# Designing an antibody against a pentapeptide repeat protein

The target is a bacterial pentapeptide repeat-containing protein: MSKFKEGPLVLMLRDGEVEQFNASTRKTETLDLSNANLRGADLRHVDLHKADLRGAYCHSADLRGVDLSQANLEGASFHRARVSGAYFPANVPGEEIKMSLELGTRIRCRPA

The starting antibody Fv, numbered sequentially along each chain, is: VH: EVQLLESGGGLVQPGGSLRLTCATSGFTSDNYLLSWVRQAPGKGLEWVSSYINEGSATYYADSVKGRFTISRDNSKSTLSLHMNSLRAEDSALYFCAKLDYSDGIRIGFGSWGQGTLVTVSS VL: DIQMTQSPSTLSASVGDRVTITCRASQSISTKLAWYQQKPGKAPKLLIYTASTLQSGVPSRFSGSGSGTEFTLTISSLQPDDFATYYCQHVSVSINTFGQGTKVEIK

A model of the two together, with the target as the first chain:
Amino acid sequence: MSKFKEGPLVLMLRDGEVEQFNASTRKTETLDLSNANLRGADLRHVDLHKADLRGAYCHSADLRGVDLSQANLEGASFHRARVSGAYFPANVPGEEIKMSLELGTRIRCRPA
Amino acid sequence: EVQLLESGGGLVQPGGSLRLTCATSGFTSDNYLLSWVRQAPGKGLEWVSSYINEGSATYYADSVKGRFTISRDNSKSTLSLHMNSLRAEDSALYFCAKLDYSDGIRIGFGSWGQGTLVTVSS
Amino acid sequence: DIQMTQSPSTLSASVGDRVTITCRASQSISTKLAWYQQKPGKAPKLLIYTASTLQSGVPSRFSGSGSGTEFTLTISSLQPDDFATYYCQHVSVSINTFGQGTKVEIK
């Protein structure tokens, strides 16, 4: 297994401290959540639109309605995540998303 | 080895200002949280402020909001607490401390400095 | 904000006694609680984290229990080195709260 990112921001997300997380990251140009363990996290109101989620583990996470259109999802996994109404980046094919949701595969983004 | 060394305490009049500094070393990760915790003479511990290096986020106890500012200078490896509008109840020994965590678990403040004394008196 | 209330405020005990200190949170904090020992003129020392896990190097006579809103620190057989003030703390990456402390004094 890959070593997960640790830190105060990931702890906030795992504990559901969404308002504190958003306030803490409001001024951040790029949000580094690469390799974050977000299993089971309720991410619905979290501002992730420019997040670096490379290699993030989003198993069973709740991402309904979340704007990921500018996020970097290379290598992220969404096994059993809830994603209805989410906006995915244009460089991630629907088939990659479906496979990740059903089988836990790591997302492969199309080259720019 | 994590090391924390506070300085900048002293005697100041009510309404005055003071800048505390904590020299930091021995960090193994850029994902750290540093805090100021104070203790008035003969009293208990009171958390004052925290700085999260990732995102440069800051938090304050209600008793100091609007008067104190925490900041970090990574090039000098220092944490600062700028204290304005000081009151008698701000008199305390001020500790610098580092929050430990592992595997997504909050451990607690495992590293502390020795403290620097602030006395607010006319 | 979460309030942490310790009892008793002061406790007199003899070497060899079993000592129990309680800490109550104003709302559930799960197991996000740490215990510290502090001696006069010194920085606090972390004893127990996640309510019940002993920090490395801490004697096994110290133990912690509880979850939710009620927590205890127990010293099974008090030693001369254990006369100190003990604090509980709700551990958070944002707003942290300490209990008011329990001073353990020689009887």

All structures and effects on binding described here are computed predictions, not laboratory measurements.

## Around target Lys5 to Leu9

The first round combines heavy-chain Ile52Arg + Glu54Met. Ile52 rests against target Pro8, while Glu54 forms a salt bridge with target Lys5, touches Leu9 and lies near the like-charged Asp32. The pair is predicted to destabilize the complex severely and is dropped. No reliable binding pose emerges, so the new contacts are unknown. Putting a charge against proline or losing the salt bridge could be responsible.

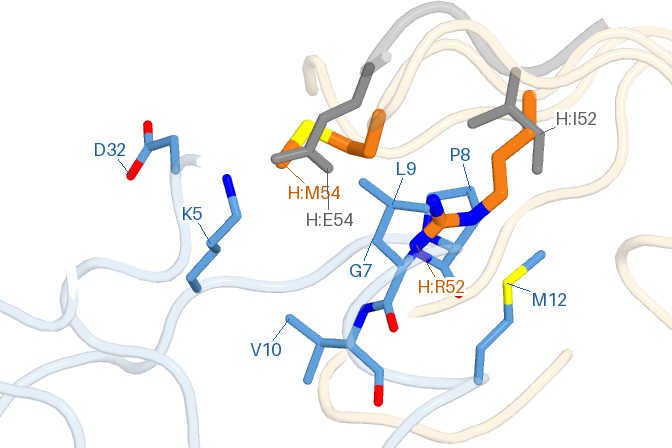
Heavy-chain Ile52Arg + Glu54Met, overlaid on the earlier pose near target Lys5, Pro8 and Leu9, with old side chains gray, new ones orange and target residues blue. Each close-up shows one of several predicted models, with close polar atoms joined by dashes; the discussion ignores those that don't recur across predictions.

Next comes heavy-chain Tyr32Ser + Ile52Leu, at positions that respectively graze and press on target Pro8. This combination is predicted to be harmless, without benefit, so the starting design remains the template, the best design so far. Ser32 makes no lasting contact, and Leu52 reaches target Pro8 and Leu9, although heavy-chain Tyr59 and light-chain Val93 lose some contacts. Leucine plausibly preserves the nonpolar surface that proline suits.

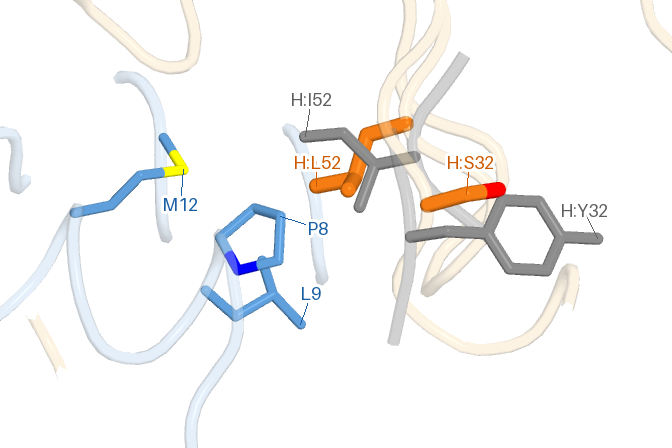
Heavy-chain Tyr32Ser + Ile52Leu beside target Pro8, Leu9 and Met12.

Heavy-chain Asn31Phe replaces a hydrogen bond donor to the backbone of target Glu6. Predicted stability hardly moves, and Asn31 stays. The ring lies against target Lys5, Gly7 and Pro8, perhaps trading the hydrogen bond for packing of similar worth.

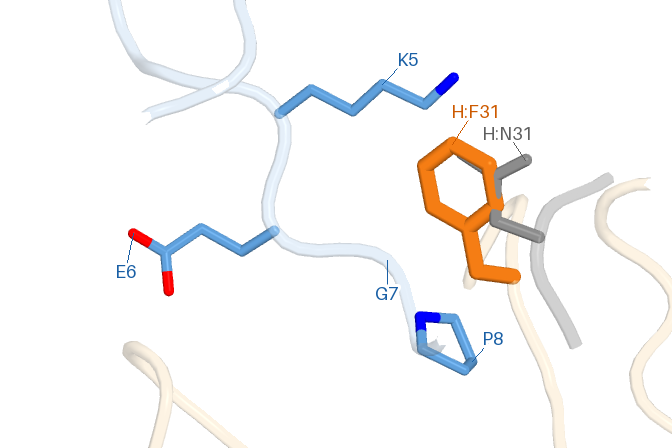
Heavy-chain Asn31Phe along target Lys5 to Pro8.

## The helical face and its borders

Light-chain Val93Ile alters a residue nestled against target Pro8, Leu11 and Met12. It is predicted to be helpful and enters the template. Isoleucine touches the same residues, while heavy-chain Tyr59 and Arg106 give up some contacts. Its extra carbon probably fills this hydrophobic patch more snugly.

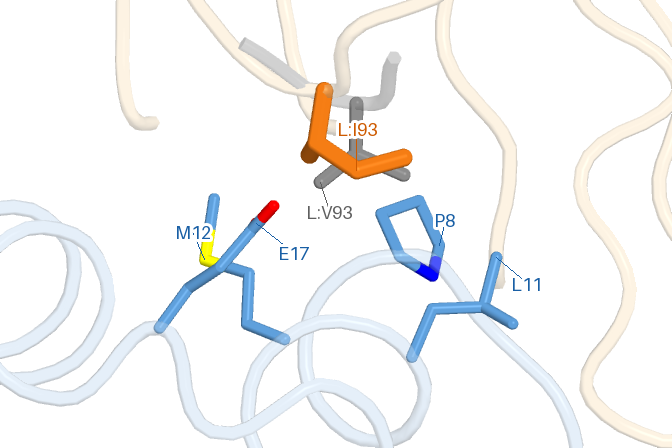
Light-chain Val93Ile against target Pro8, Leu11 and Met12.

With heavy-chain Tyr32Arg, we return to the tyrosine that grazes target Pro8. The replacement is predicted to be harmful and is set aside. Arginine packs against Pro8 and hydrogen bonds to the target Glu6 backbone, but a salt bridge between light-chain Lys32 and target Glu17 disappears. The local contacts do not explain the result, though a positive charge near target Lys5 may be costly.

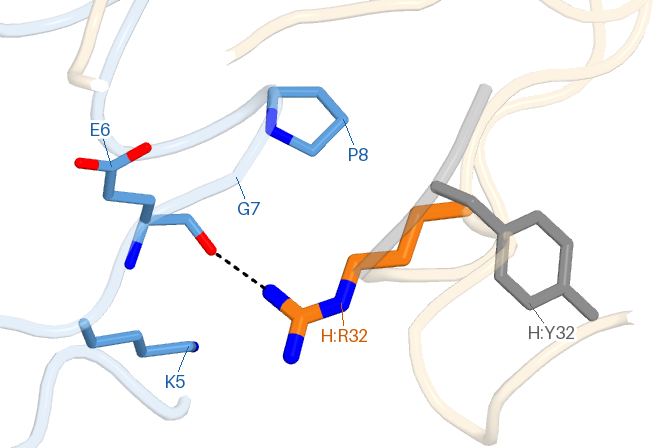
Heavy-chain Tyr32Arg near target Lys5, Glu6 and Pro8.

In the template, heavy-chain Tyr59 hydrogen bonds to target Ser24. Tyr59Ser is predicted to destabilize the complex, so tyrosine remains. Serine only brushes Ser24, and although the neighboring heavy-chain backbone gains hydrogen bonds, heavy-chain Tyr101 and Arg106 lose contacts. Removing the large ring may let the antibody settle less favorably.

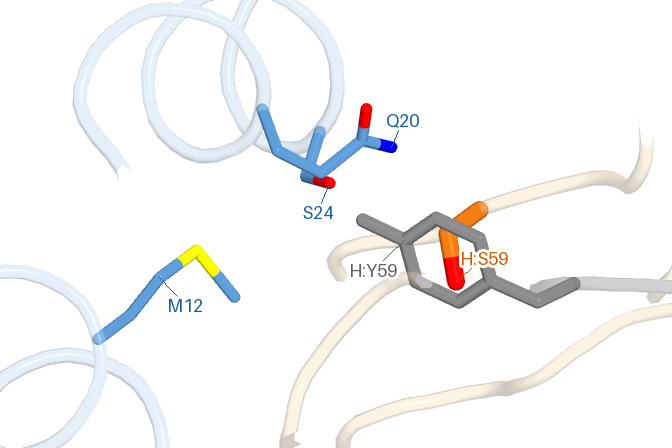
Heavy-chain Tyr59Ser near target Met12, Gln20 and Ser24.

## The acidic residues and their neighbors

Heavy-chain Arg106Asn replaces a residue that forms salt bridges with target Asp15 and Glu17. The change is predicted to stabilize the complex and is carried forward. Asparagine makes only glancing contact with target Leu11 and Asp15. Target Glu17 also loses its bridge to light-chain Lys32, but now hydrogen bonds to light-chain Ser92 and the backbone of Ile93 and Ser94. The shorter side chain seems to free Glu17 to engage this loop, a reminder that a salt bridge need not be a charged residue's best option.

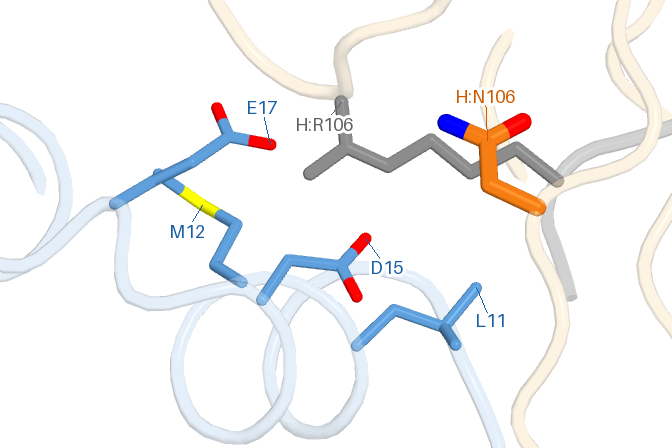
Heavy-chain Arg106Asn near target Leu11, Asp15 and Glu17.

The next round joins heavy-chain Ala57Leu + light-chain Ser94Thr. Ala57 touches target Ser24, while Ser94 hydrogen bonds to target Glu17 and rests on Gln20. Together they are predicted to be neutral, and neither is kept. Leu57 still touches only Ser24. Thr94 retains serine's interactions and adds target Met12, while heavy-chain Tyr101 slips off Pro8. The gains and losses may cancel.

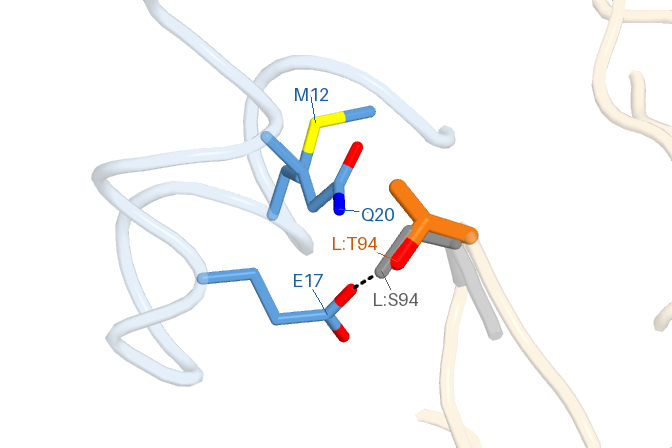
Light-chain Ser94Thr among target Met12, Glu17 and Gln20.

Heavy-chain Asp103Asn removes a negative charge close to target Glu6. It is predicted to be harmless but no better, leaving the template unchanged. The backbone of Asn103 hydrogen bonds to Glu6. The original repulsion is probably mild, perhaps screened by water.

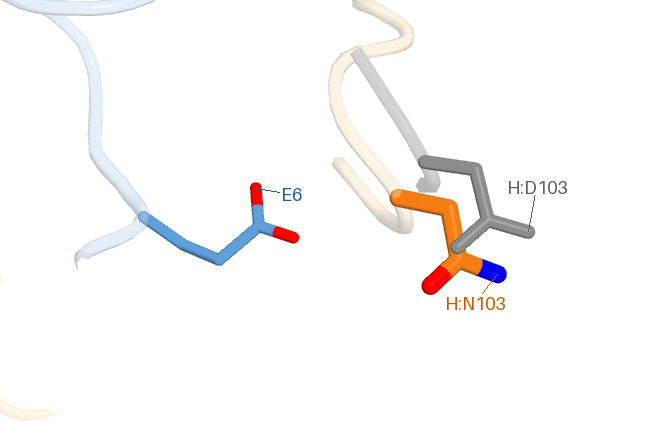
Heavy-chain Asp103Asn beside target Glu6.

Heavy-chain Gly104 makes only faint contact with target Glu6, Leu11 and Arg14. Gly104Trp is predicted to be harmful, and glycine is retained. Tryptophan does find packing partners in target Arg14 and Asn37, so the contacts alone give no explanation. The loop may need glycine's flexibility or small size.

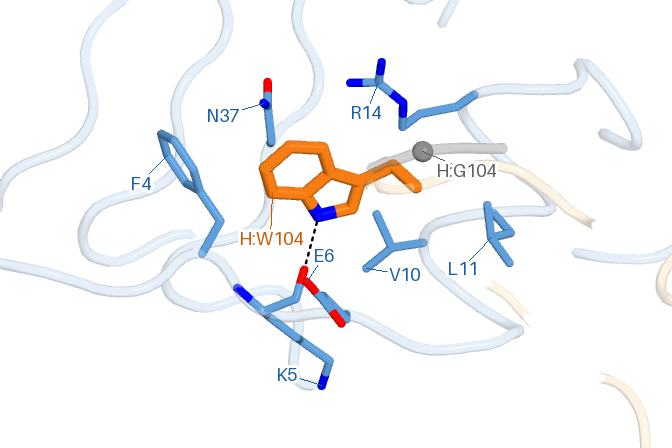
Heavy-chain Gly104Trp near target Leu11, Arg14 and Asn37.

## From target Glu17 across to Ser24

Heavy-chain Ala57Ile + light-chain Ser92Arg changes the residues that touch target Ser24 and hydrogen bond to target Glu17, respectively. This pair is predicted to stabilize the complex and becomes part of the template. Ile57 spans target Leu9 and Ser24, while Arg92 lies along Glu17 and forms a salt bridge with it. Heavy-chain Tyr101 again leaves Pro8. Both new interactions make chemical sense, but this round cannot divide the credit.

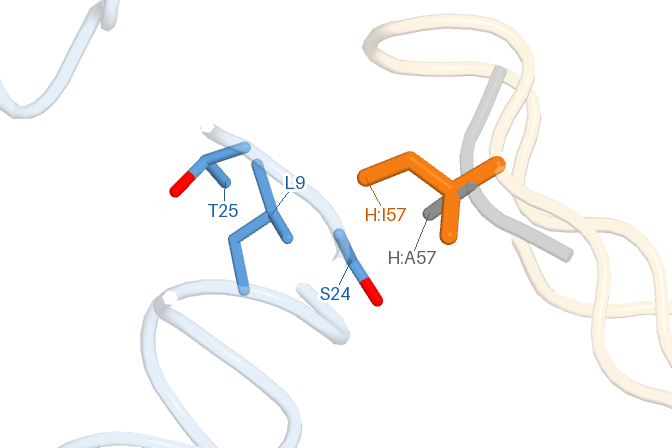
Heavy-chain Ala57Ile beside target Leu9, Ser24 and Thr25.

Light-chain Ile93Tyr enlarges the residue that covers target Pro8, Leu11 and Met12 and binds Glu17 through its backbone. A less stable complex is predicted, so Ile93 stays. Tyrosine keeps these contacts and extends to target Asp15 and Glu17, while several heavy-chain contacts shift. The patch likely prefers a compact aliphatic group to a large ring with a polar tip.

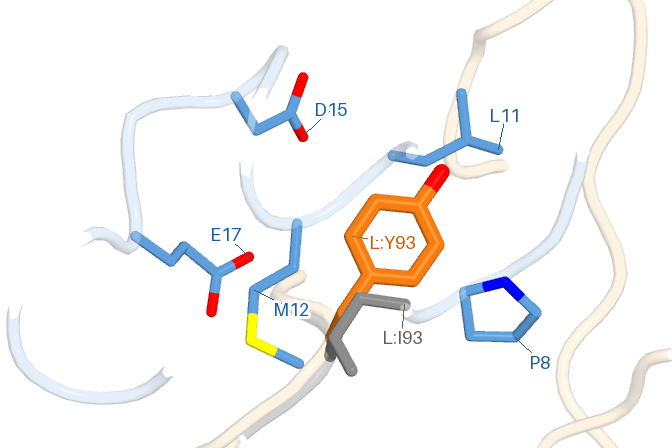
Light-chain Ile93Tyr among target Pro8, Leu11, Met12, Asp15 and Glu17.

Heavy-chain Ile57Thr acts on the residue spanning target Leu9 and Ser24. The replacement is predicted to be harmful and is discarded. Threonine keeps Ser24 but loses Leu9, which alanine and leucine also miss. This suggests that hydrophobic contact with Leu9 is what makes isoleucine useful here.

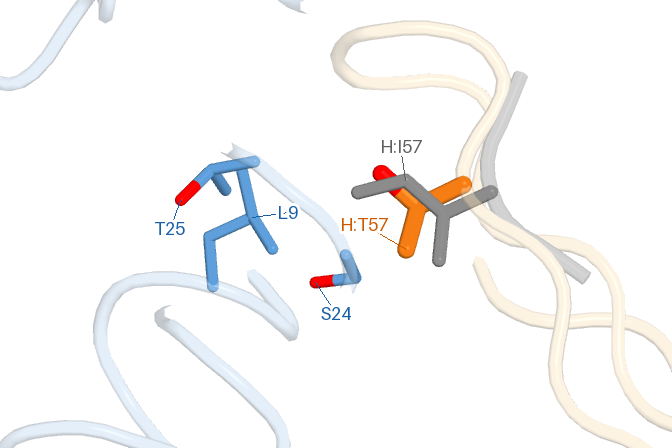
Heavy-chain Ile57Thr near target Leu9 and Ser24.

Heavy-chain Tyr59Phe removes the hydroxyl that hydrogen bonds to target Ser24. Predicted stability is essentially unchanged, and the template keeps tyrosine. Phenylalanine leans on target Met12 instead. Considered alongside Tyr59Ser, this implies that the ring matters more than the hydrogen bond.

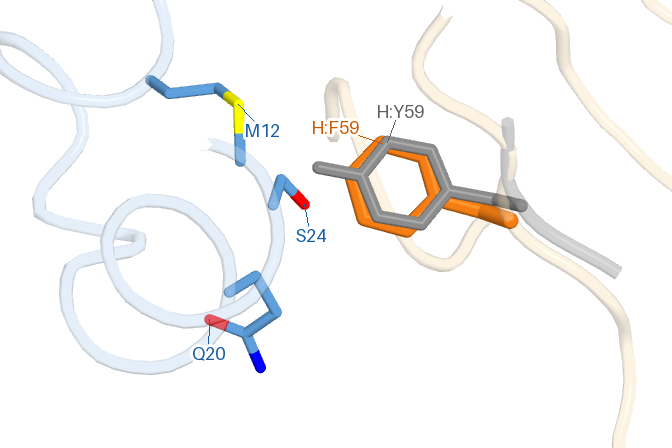
Heavy-chain Tyr59Phe near target Met12, Gln20 and Ser24.

## The whole interface

The best design carries heavy-chain Ala57Ile + Arg106Asn and light-chain Ser92Arg + Val93Ile. It is predicted to form a much more stable complex than the starting antibody, with a confidently modelled interface.

Its sequence is: VH: EVQLLESGGGLVQPGGSLRLTCATSGFTSDNYLLSWVRQAPGKGLEWVSSYINEGSITYYADSVKGRFTISRDNSKSTLSLHMNSLRAEDSALYFCAKLDYSDGINIGFGSWGQGTLVTVSS VL: DIQMTQSPSTLSASVGDRVTITCRASQSISTKLAWYQQKPGKAPKLLIYTASTLQSGVPSRFSGSGSGTEFTLTISSLQPDDFATYYCQHVRISINTFGQGTKVEIK

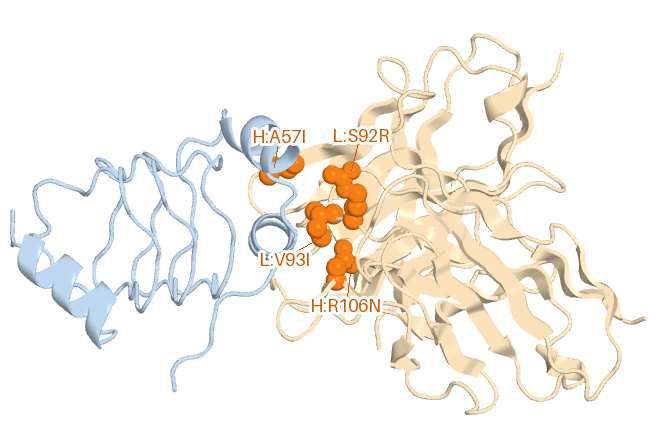
The final complex, with the target pale blue, the antibody pale orange and side chains that differ from the start as orange spheres.

The predictions favor nonpolar cover for the target's helical patch of Pro8, Leu9, Leu11 and Met12. Isoleucine suits light-chain 93 and heavy-chain 57, with heavy-chain Leu33, Ile52 and Tyr101 completing the packing and an aromatic ring preferred at heavy-chain 59. Around the patch, the favored design pairs heavy-chain Glu54 with target Lys5, light-chain Lys32 with target Asp15, and light-chain Arg92 with target Glu17. Glu17 also takes hydrogen bonds from light-chain 93 and 94, apparently helped by a short, neutral side chain at heavy-chain 106.

The predictions argue most strongly against heavy-chain Ile52Arg + Glu54Met. They also disfavor arginine at heavy-chain 32, small polar residues at heavy-chain 57 and 59, and bulky rings at heavy-chain 104 or light-chain 93, even where those rings add contacts.